The target was the outer-membrane lipoprotein carrier protein of a Gammaproteobacteria bacterium.

Target sequence: MCNSFRSLLRHAGLLLCLWPGLAAQAGSDNLVGRYFADLRSFHAQFVQTVVDSNGEQVQDSKGEVWIEKPGRFRWDYRTPYRQLIVADGKRLWTWDEDLEQATVKTIDEALSSTPAMLLSGFRPLSEVMTWKPLENEDSMQWFSLSPRQADAAVESVRMAFAGGNLSIIEVVDDFGNRTRIVFSDTRRNQPVDPGLFELKLPPGTDIIGAEEP

Starting nanobody, numbered sequentially along the chain: QVQLQESGGGLVQAGGSLRLSCTTSGFTLSIYAMSWFRQAPGEEREFVGAITGLFGLIDYADSVKGRFTISRDNAKNTFYLQMNSLKTEDTAVYYCAKLDRPTYSTNPENADYWGQGTQVTVSS

In silico complex, binder last:
């Protein structure tokens, strides 16, 4: 192996060709891999928009998100409708304020590849996605992510980092809809109140699927 | 204009299988909750199962859990209900429904749009 590389000029240094870790340098040194490997908790405000395959904006939502690995998160969608998606480490809760309804189920890691679920930490990102850098734009470092499984519910993902922090995630789903989440006031690896991962329901809330494992 | 059209109903023996389709148009399928309901003669519409638009979470009524499977065909704008191990009590008109929000409801009064329904008859 290294001998042929060296033999054009001389062989002795060809052992350098044997560093398989260097052949994978882009994956081990890139920002996406390091960011998610080091991430223990994440807290941010967000704005989510969806543009359909015809180019029309069909959704505009705002809220706040907390993630604490392993397996706990709170996605609090506040406009236009108040909705909570909360993982407490064992179960996944959803709540819709206006419908006065909550659902509960055991965690199903195959449920979704939406931006929200990709960030929620149920599976390491590297187990479900591969990525490569894109050209930087507007002082942000962009990456293209692709699902490892051909039948995933998402076609492609892009992520942008500003100053080493996750700033934007974009997902194109199987329908050609583009979901864009822009994060602000981002805090990484700061303490998170564990009470945030316990869903407390107003009286009169209808609970569906209260079955215990 | 929102349109929902069910198909795939029919007569089937108990223990058999049937696949219902809901062809959709006039909206972005993946961002709204989609649900299946059913109505037996003389009864109210009953929740069968749903997929949320926000996280793609799928839920089922207890009476069908483990036997029915919800799915989507993204290229065809079609929402499916695969029904296996059918029982005579599954006999009903099956409806697909859309809410104008990403969250589903088990209360049929909260659905914003309905299909016309497709009959499923399970004989013993």
């Amino acid at each position: 192996m290294c001998n042929s590389f060296r033999s054009l000029l001389r062989h002795a240094g060809l052992l350098l060709c044997l560093w398989p870790g260097l052949a994978a340098q882009a994956g081990s040194d890139n920002l996406v891999g390091r960011y998610f490997a080091d991430l223990r908790s994440f807290h941010a405000q967000f704005v989510q928009t969806v543009v359909d395959s015809n180019g029309e904006q069909v959704q505009d939502s705002k809220g706040e998100v907390w993630i604490e690995k392993p397996g706990r998160f709170r996605w609090d969608y506040r406009t236009p409708y108040r909705q909570l998606i909360v993982a407490d480490g064992k179960r996944l809760w959803t709540w819709d304020e206006d419908l006065e309804q909550a659902t509960v189920k055991t965690i199903d890691e195959a449920l979704s590849s939406t931006p929200a679920m990709l960030l929620s930490g149920f599976r390491p990102l590297s187990e479900v996605m591969t990525w490569k850098p894109l050209e930087n734009e507007d002082s942000m470092q962009w990456f293209s992510l692709s699902p490892r499984q051909a039948d995933a519910a998402v076609e492609s993902v892009r992520m942008a980092f500003a100053g080493g922090n996750l700033s934007i995630i974009e997902v194109v789903d199987d329908f050609g809809n583009r979901t864009r989440i822009v994060f602000s006031d981002t805090r990484r690896n700061q303490p998170v109140d564990p009470g945030l991962f316990e869903l407390k329901l107003p009286p009169g809330t209808d609970i569906i699927g209260a079955e215990e494992p | 204009q929102v349109q929902l059209q069910e198909s795939g109903g029919g007569l089937v023996q108990a223990g058999g299988s049937l696949r219902l389709s809901c062809t959709t148009s006039g909206f972005t399928l993946s961002i709204y909750a989609m649900s299946w309901f059913r109505q037996a003669p003389g009864e109210e519409r009953e929740f069968v199962g749903a997929i949320t638009g926000l996280f793609g979470l799928i839920d089922y009524a207890d009476s069908v859990k483990g036997r029915f499977t919800i799915s989507r065909d993204n290229a065809k704008n079609t929402f499916y209900l695969q029904m296996n191990s059918l029982k005579t009590e599954d006999t009903a008109v099956y409806y697909c429904a859309k809410l104008d929000r990403p969250t589903y409801s088990t209360n049929p009064e909260n659905a914003d749009y309905w299909g016309q329904g497709t009959q499923v008859t399970v004989s013993s």

All structures and binding outcomes described here were predicted by computation, and none was measured experimentally.

The first variant changed threonine 106 to tyrosine in the binder's CDR3, and appeared to leave predicted affinity where it was. The tyrosine kept the backbone hydrogen bond to target Gln101 and the contact with Ile208, and added a hydrogen bond to target Asp206. This brought no evident benefit, so the starting design remained the template for further substitutions.

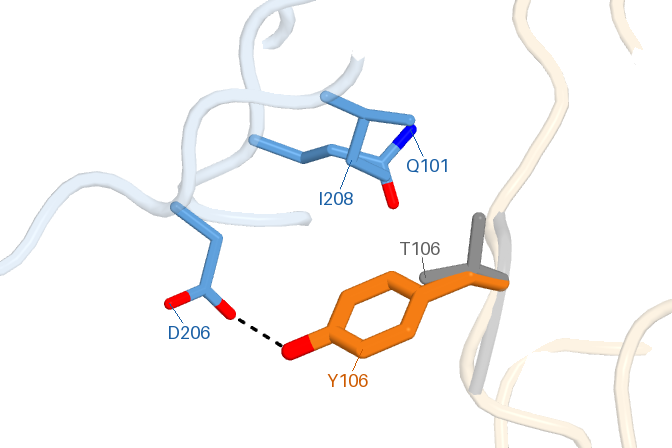
Threonine 106 to tyrosine, with the old side chain in gray, the new one in orange, and target Gln101, Asp206 and Ile208 in blue. Each close-up shows one of several predicted models, with close polar atoms joined by dashes; the discussion ignores those that don't recur across predictions.

Changing phenylalanine 55 to glutamate in CDR2 greatly improved predicted target engagement. The phenylalanine had lain against a hydrophobic cluster of target Phe73, Trp75, Tyr77, Ile85, Ala116 and Met117, whereas glutamate met the polar loop residues Ser112 and Thr114. CDR1 also shifted its contacts: binder Thr28 and Ile31 engaged target Asp52, while binder Leu29 left target Phe175. Giving up hydrophobic burial is usually costly, so the gain may have reflected a better seating of the binder as a whole. This variant became the template.

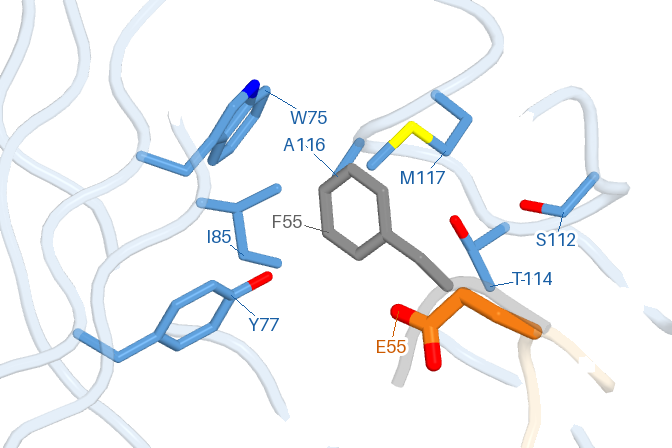
Phenylalanine 55 to glutamate, with target Trp75, Tyr77, Ile85, Ser112, Thr114 and Met117.

With tyrosine 104 to arginine and serine 105 to glutamine together, the modelled grip was far looser than before. The original residues had rested against target Thr103 and Leu99, respectively, but their replacements only grazed the surface. Long, flexible side chains may have fitted poorly here, although neither substitution was tested alone.

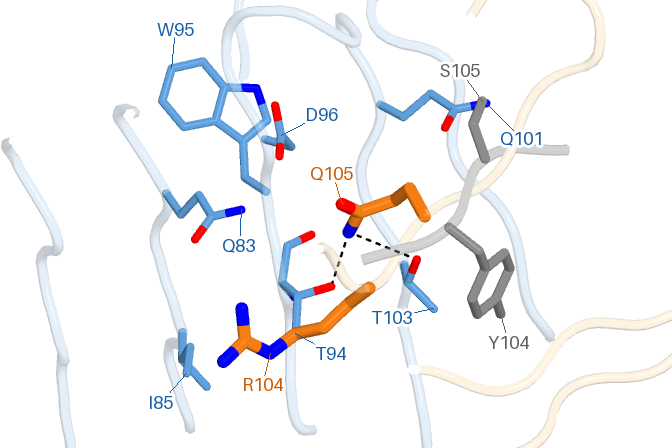
Tyrosine 104 to arginine and serine 105 to glutamine, with the old binder laid onto the new pose near target Thr94, Gln101 and Thr103.

What changing arginine 101 to tryptophan did to predicted binding was to reduce it sharply. The arginine had formed salt bridges with target Asp96 and Asp98 while lying against Tyr81 and Leu99. The variant could not be placed reliably on the target, plausibly because a bulky, neutral ring could not replace a positive charge at this acidic patch.

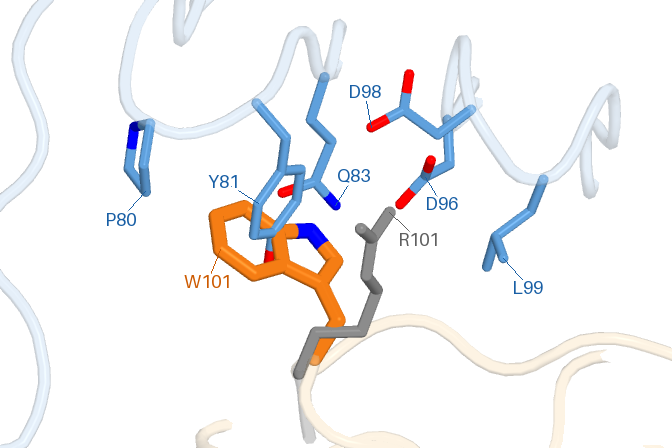
Arginine 101 to tryptophan, laid onto the earlier design's pose beside target Tyr81, Asp96, Asp98 and Leu99.

For threonine 103 to valine, the prediction was weaker binding. Valine, similar in size and shape, still touched target Asp96 but lacked the hydroxyl that had hydrogen-bonded to it. Leaving that carboxylate beside a nonpolar group probably accounted for the loss.

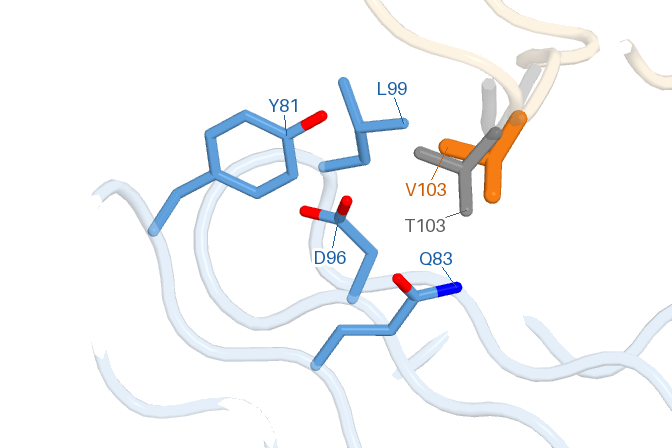
Threonine 103 to valine, with target Tyr81, Gln83, Asp96 and Leu99.

Changing threonine 106 to serine appeared to raise computed affinity. Serine preserved the hydrogen bonding to target Gln101 and the contact with Ile208, and also bonded to Asp206. Binder Phe47, in the framework, now reached target Ile208, although binder Tyr104 lost its backbone bond to Gln101. Removing a methyl group may have let this region settle more closely; the Asp206 bond alone seemed insufficient, since tyrosine had made it too. Serine was carried forward.

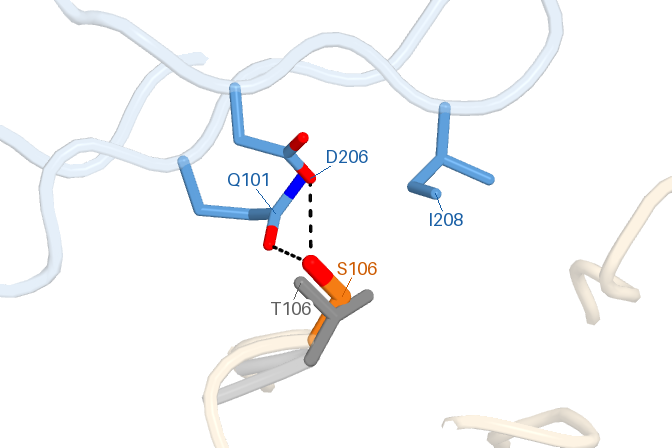
Threonine 106 to serine, with target Gln101, Asp206 and Ile208.

After substitution of aspartate 100 to asparagine, predicted engagement was comparable to the template's. Neither side chain made a persistent contact with the target, which probably explained why removing the charge mattered so little. Aspartate was retained.

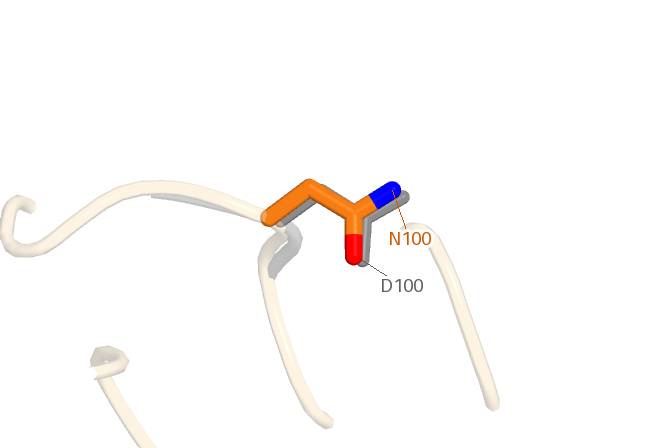
Aspartate 100 to asparagine, with no target residue near enough to be drawn.

The variant combining threonine 103 to asparagine with tyrosine 104 to isoleucine had a tighter predicted hold on the target. Asparagine hydrogen-bonded to target Gln83 as well as Asp96, as suits an amide able both to donate and to accept. Isoleucine kept the contact with target Thr103 and added a hydrophobic one with Ile208. Nearby, binder Ser105 gained a hydrogen bond to target Gln101, and binder Asn110 one to the backbone of target Leu99, while Ser106 lost its bond to target Asp206. The contributions of the two substitutions could not be separated, and both entered the template.

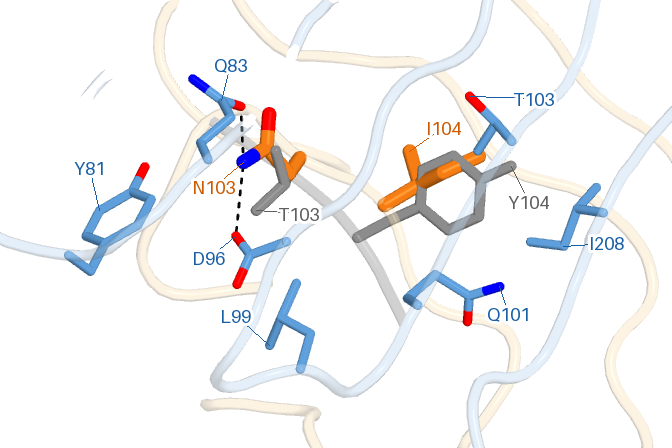
Threonine 103 to asparagine and tyrosine 104 to isoleucine, with target Gln83, Asp96, Thr103 and Ile208.

Changing aspartate 59 to tyrosine in CDR2 did essentially nothing to predicted binding. The salt bridge with target Lys105 gave way to a hydrogen bond with target Thr103 and packing against both residues, while contact with Ile208 persisted. The gains and losses may have cancelled, and the template was unchanged.

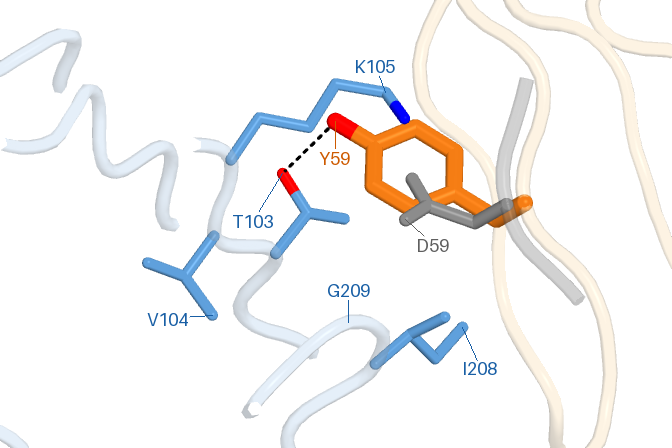
Aspartate 59 to tyrosine, with target Thr103, Lys105 and Ile208.

For asparagine 103 to tyrosine, the expected result was much worse binding. The ring lay against target Gln83 but no longer touched Asp96, and the hydrogen bonds to both disappeared. It seemed to offer too little packing in return for the polar interactions it displaced.

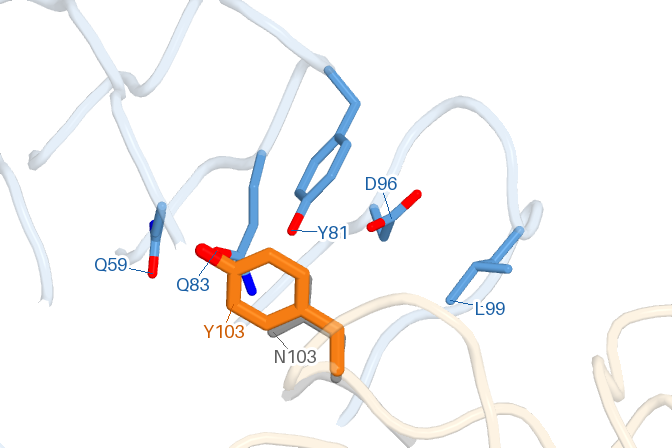
Asparagine 103 to tyrosine, with target Tyr81, Gln83 and Asp96.

Pairing asparagine 103 to phenylalanine with serine 106 to asparagine seemed to leave modelled affinity unchanged. Phenylalanine also forfeited the hydrogen bonds at position 103, but spread across target Gln83, Ile85, Thr94 and Asp96. Binder Asn106 kept the backbone bond to target Gln101 and exchanged the other Gln101 bond for one to Asp206, while binder Arg101 lost its salt bridge to Asp98. Broader packing or the second substitution may have offset the losses. Neither was adopted.

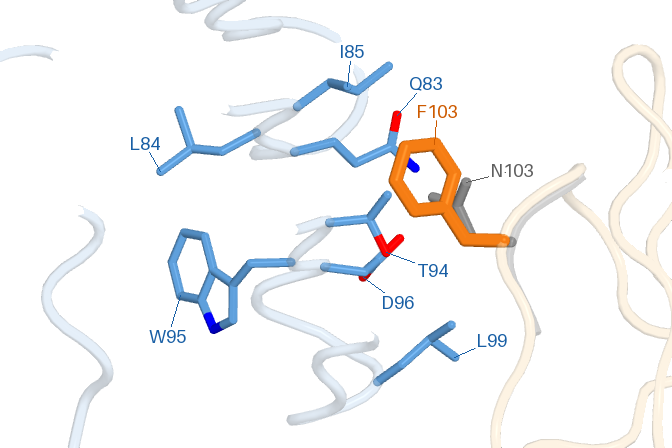
Asparagine 103 to phenylalanine, with target Gln83, Ile85, Thr94 and Asp96.

With serine 30 to leucine and isoleucine 31 to methionine in CDR1, the computed grip was far looser. Leucine still touched target Phe175 and Asn177 but could not reproduce serine's hydrogen bond to the latter. Methionine kept only target Val58, where isoleucine had also met Asp52 and Asn177. Either substitution, or both, could have disturbed the fit of this loop.

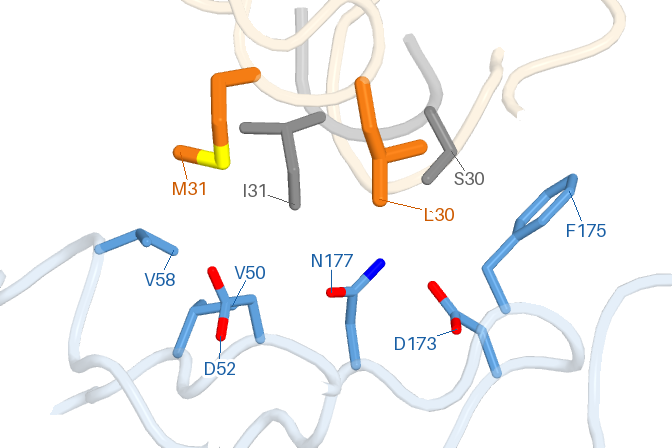
Serine 30 to leucine and isoleucine 31 to methionine, with target Asp52, Val58, Phe175 and Asn177.

Combining isoleucine 58 to arginine with aspartate 59 to asparagine made essentially no difference to predicted binding, and the template stood. Position 58 bonded to target Lys105 through its backbone, an interaction that survived the new side chain. Asparagine stayed against target Ile208 but lost the salt bridge to Lys105, again suggesting that this charge pair was dispensable.

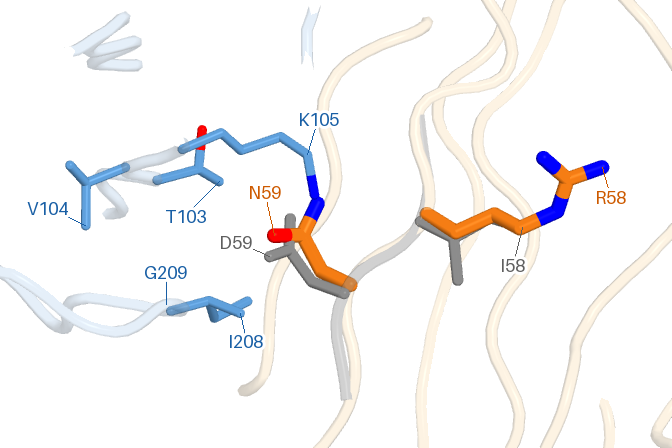
Isoleucine 58 to arginine and aspartate 59 to asparagine, with target Lys105 and Ile208.

The prediction for serine 106 to tyrosine was much weaker binding. The backbone bond to target Gln101 and the contact with Ile208 remained, but serine's side-chain bond to Gln101 was lost. Binder Phe47 also parted from target Ile208, and binder Ile58 and Asp59 from target Lys105. Tyrosine had been tolerated in the starting design, so its bulk may have become disruptive only in the altered interface.

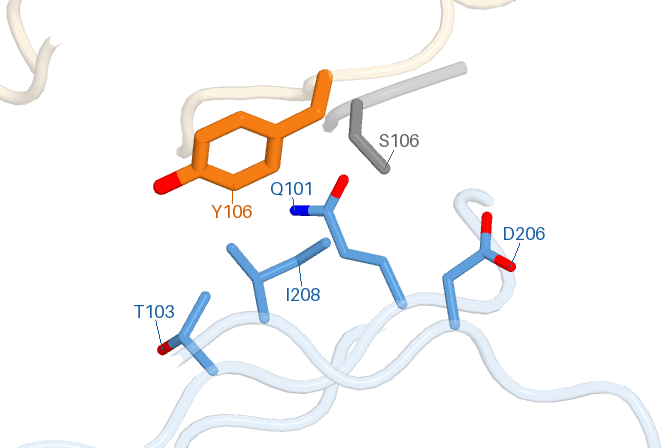
Serine 106 to tyrosine, with target Gln101, Thr103, Asp206 and Ile208.

Arginine 101 to serine, together with serine 106 to threonine, appeared to leave predicted affinity far lower. No dependable binding arrangement emerged, so the new contacts could not be assessed. Loss of the salt bridges to target Asp96 and Asp98 was a plausible cause, given the earlier tryptophan result, but the return to threonine also undid a favorable substitution.

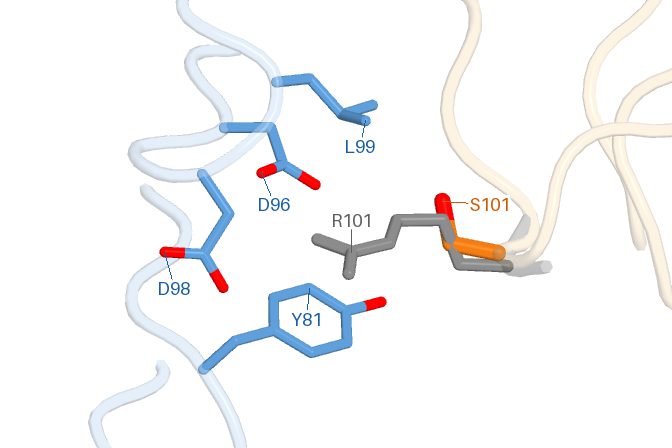
Arginine 101 to serine, laid onto the earlier design's pose beside target Tyr81, Asp96, Asp98 and Leu99.

Changing threonine 28 to phenylalanine greatly reduced modelled engagement relative to the template. The ring touched target Asp52 and Asn54 but could not supply threonine's hydrogen bond to Asp52. Binder Ile31 also lost contact with that aspartate, and binder Ser105 with target Gln101. This polar target loop apparently suited a small hydroxyl-bearing residue better than an aromatic one.

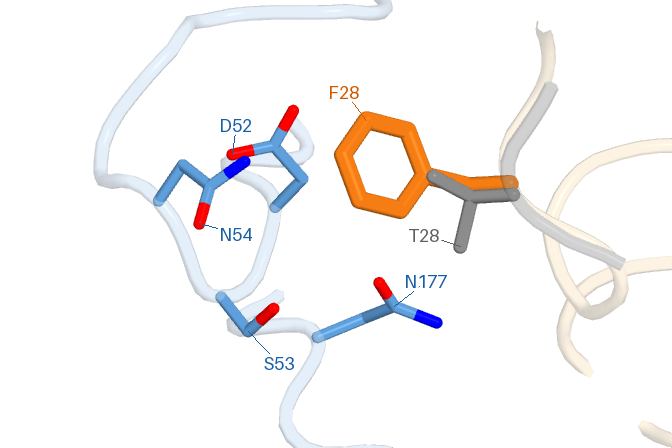
Threonine 28 to phenylalanine, with target Asp52, Ser53, Asn54 and Asn177.

The asparagine 103 to tryptophan variant was predicted to hold the target more loosely. Tryptophan kept a hydrogen bond to target Gln83 and reached Leu84, Ile85 and Thr94, but abandoned Asp96, and binder Arg101 lost its salt bridge to target Asp98. The added packing seemed to compensate only in part.

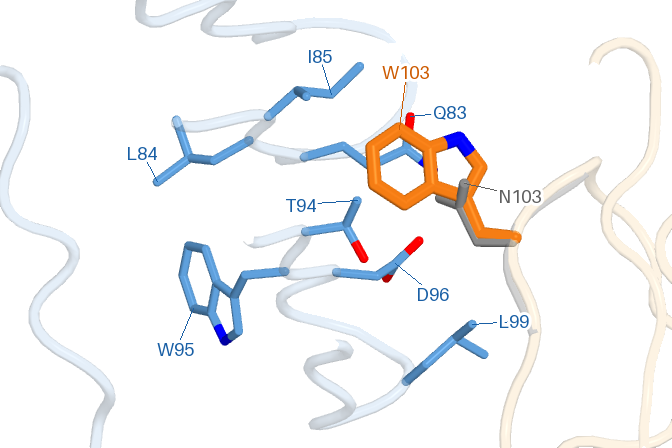
Asparagine 103 to tryptophan, with target Gln83, Leu84, Ile85, Thr94 and Asp96.

The best design therefore carried phenylalanine 55 to glutamate, threonine 103 to asparagine, tyrosine 104 to isoleucine and threonine 106 to serine. It was predicted to bind far better than the starting nanobody, and its interface was modelled with confidence.

Final sequence: QVQLQESGGGLVQAGGSLRLSCTTSGFTLSIYAMSWFRQAPGEEREFVGAITGLEGLIDYADSVKGRFTISRDNAKNTFYLQMNSLKTEDTAVYYCAKLDRPNISSNPENADYWGQGTQVTVSS

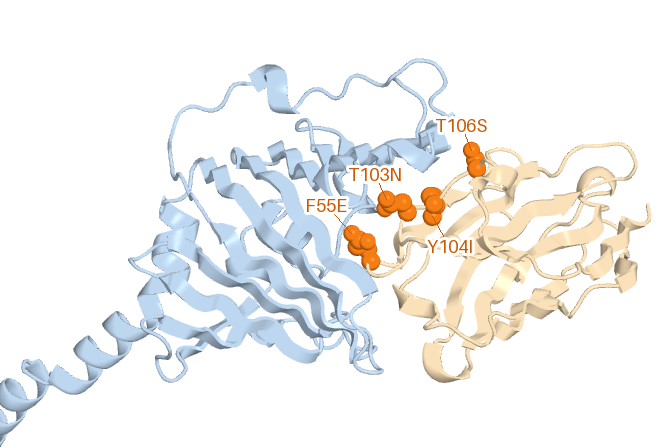
The whole final complex, with the target in pale blue, the binder in pale orange and the substituted side chains as orange spheres.

Overall, the predictions favored a CDR3 anchored by the positive charge of Arg101 against target Asp96 and Asp98. Beside it, they preferred a compact hydrogen-bonding residue at 103 for target Gln83 and Asp96, paired with an aliphatic residue at 104 near target Ile208, and small polar residues at 105 and 106 along target Gln101. In CDR1 they favored retaining the hydroxyls of Thr28 and Ser30, directed at target Asp52 and Asn177, together with the branched Ile31. In CDR2, glutamate was strongly preferred to phenylalanine at 55, whereas positions 58 and 59 tolerated the replacements tried. The changes to avoid were removing Arg101, placing long polar side chains at 104 and 105 together, and trading well-placed hydrogen bonds for nonpolar or aromatic groups in CDR1 or at 103 and 106, an exchange that at best left predicted binding unchanged.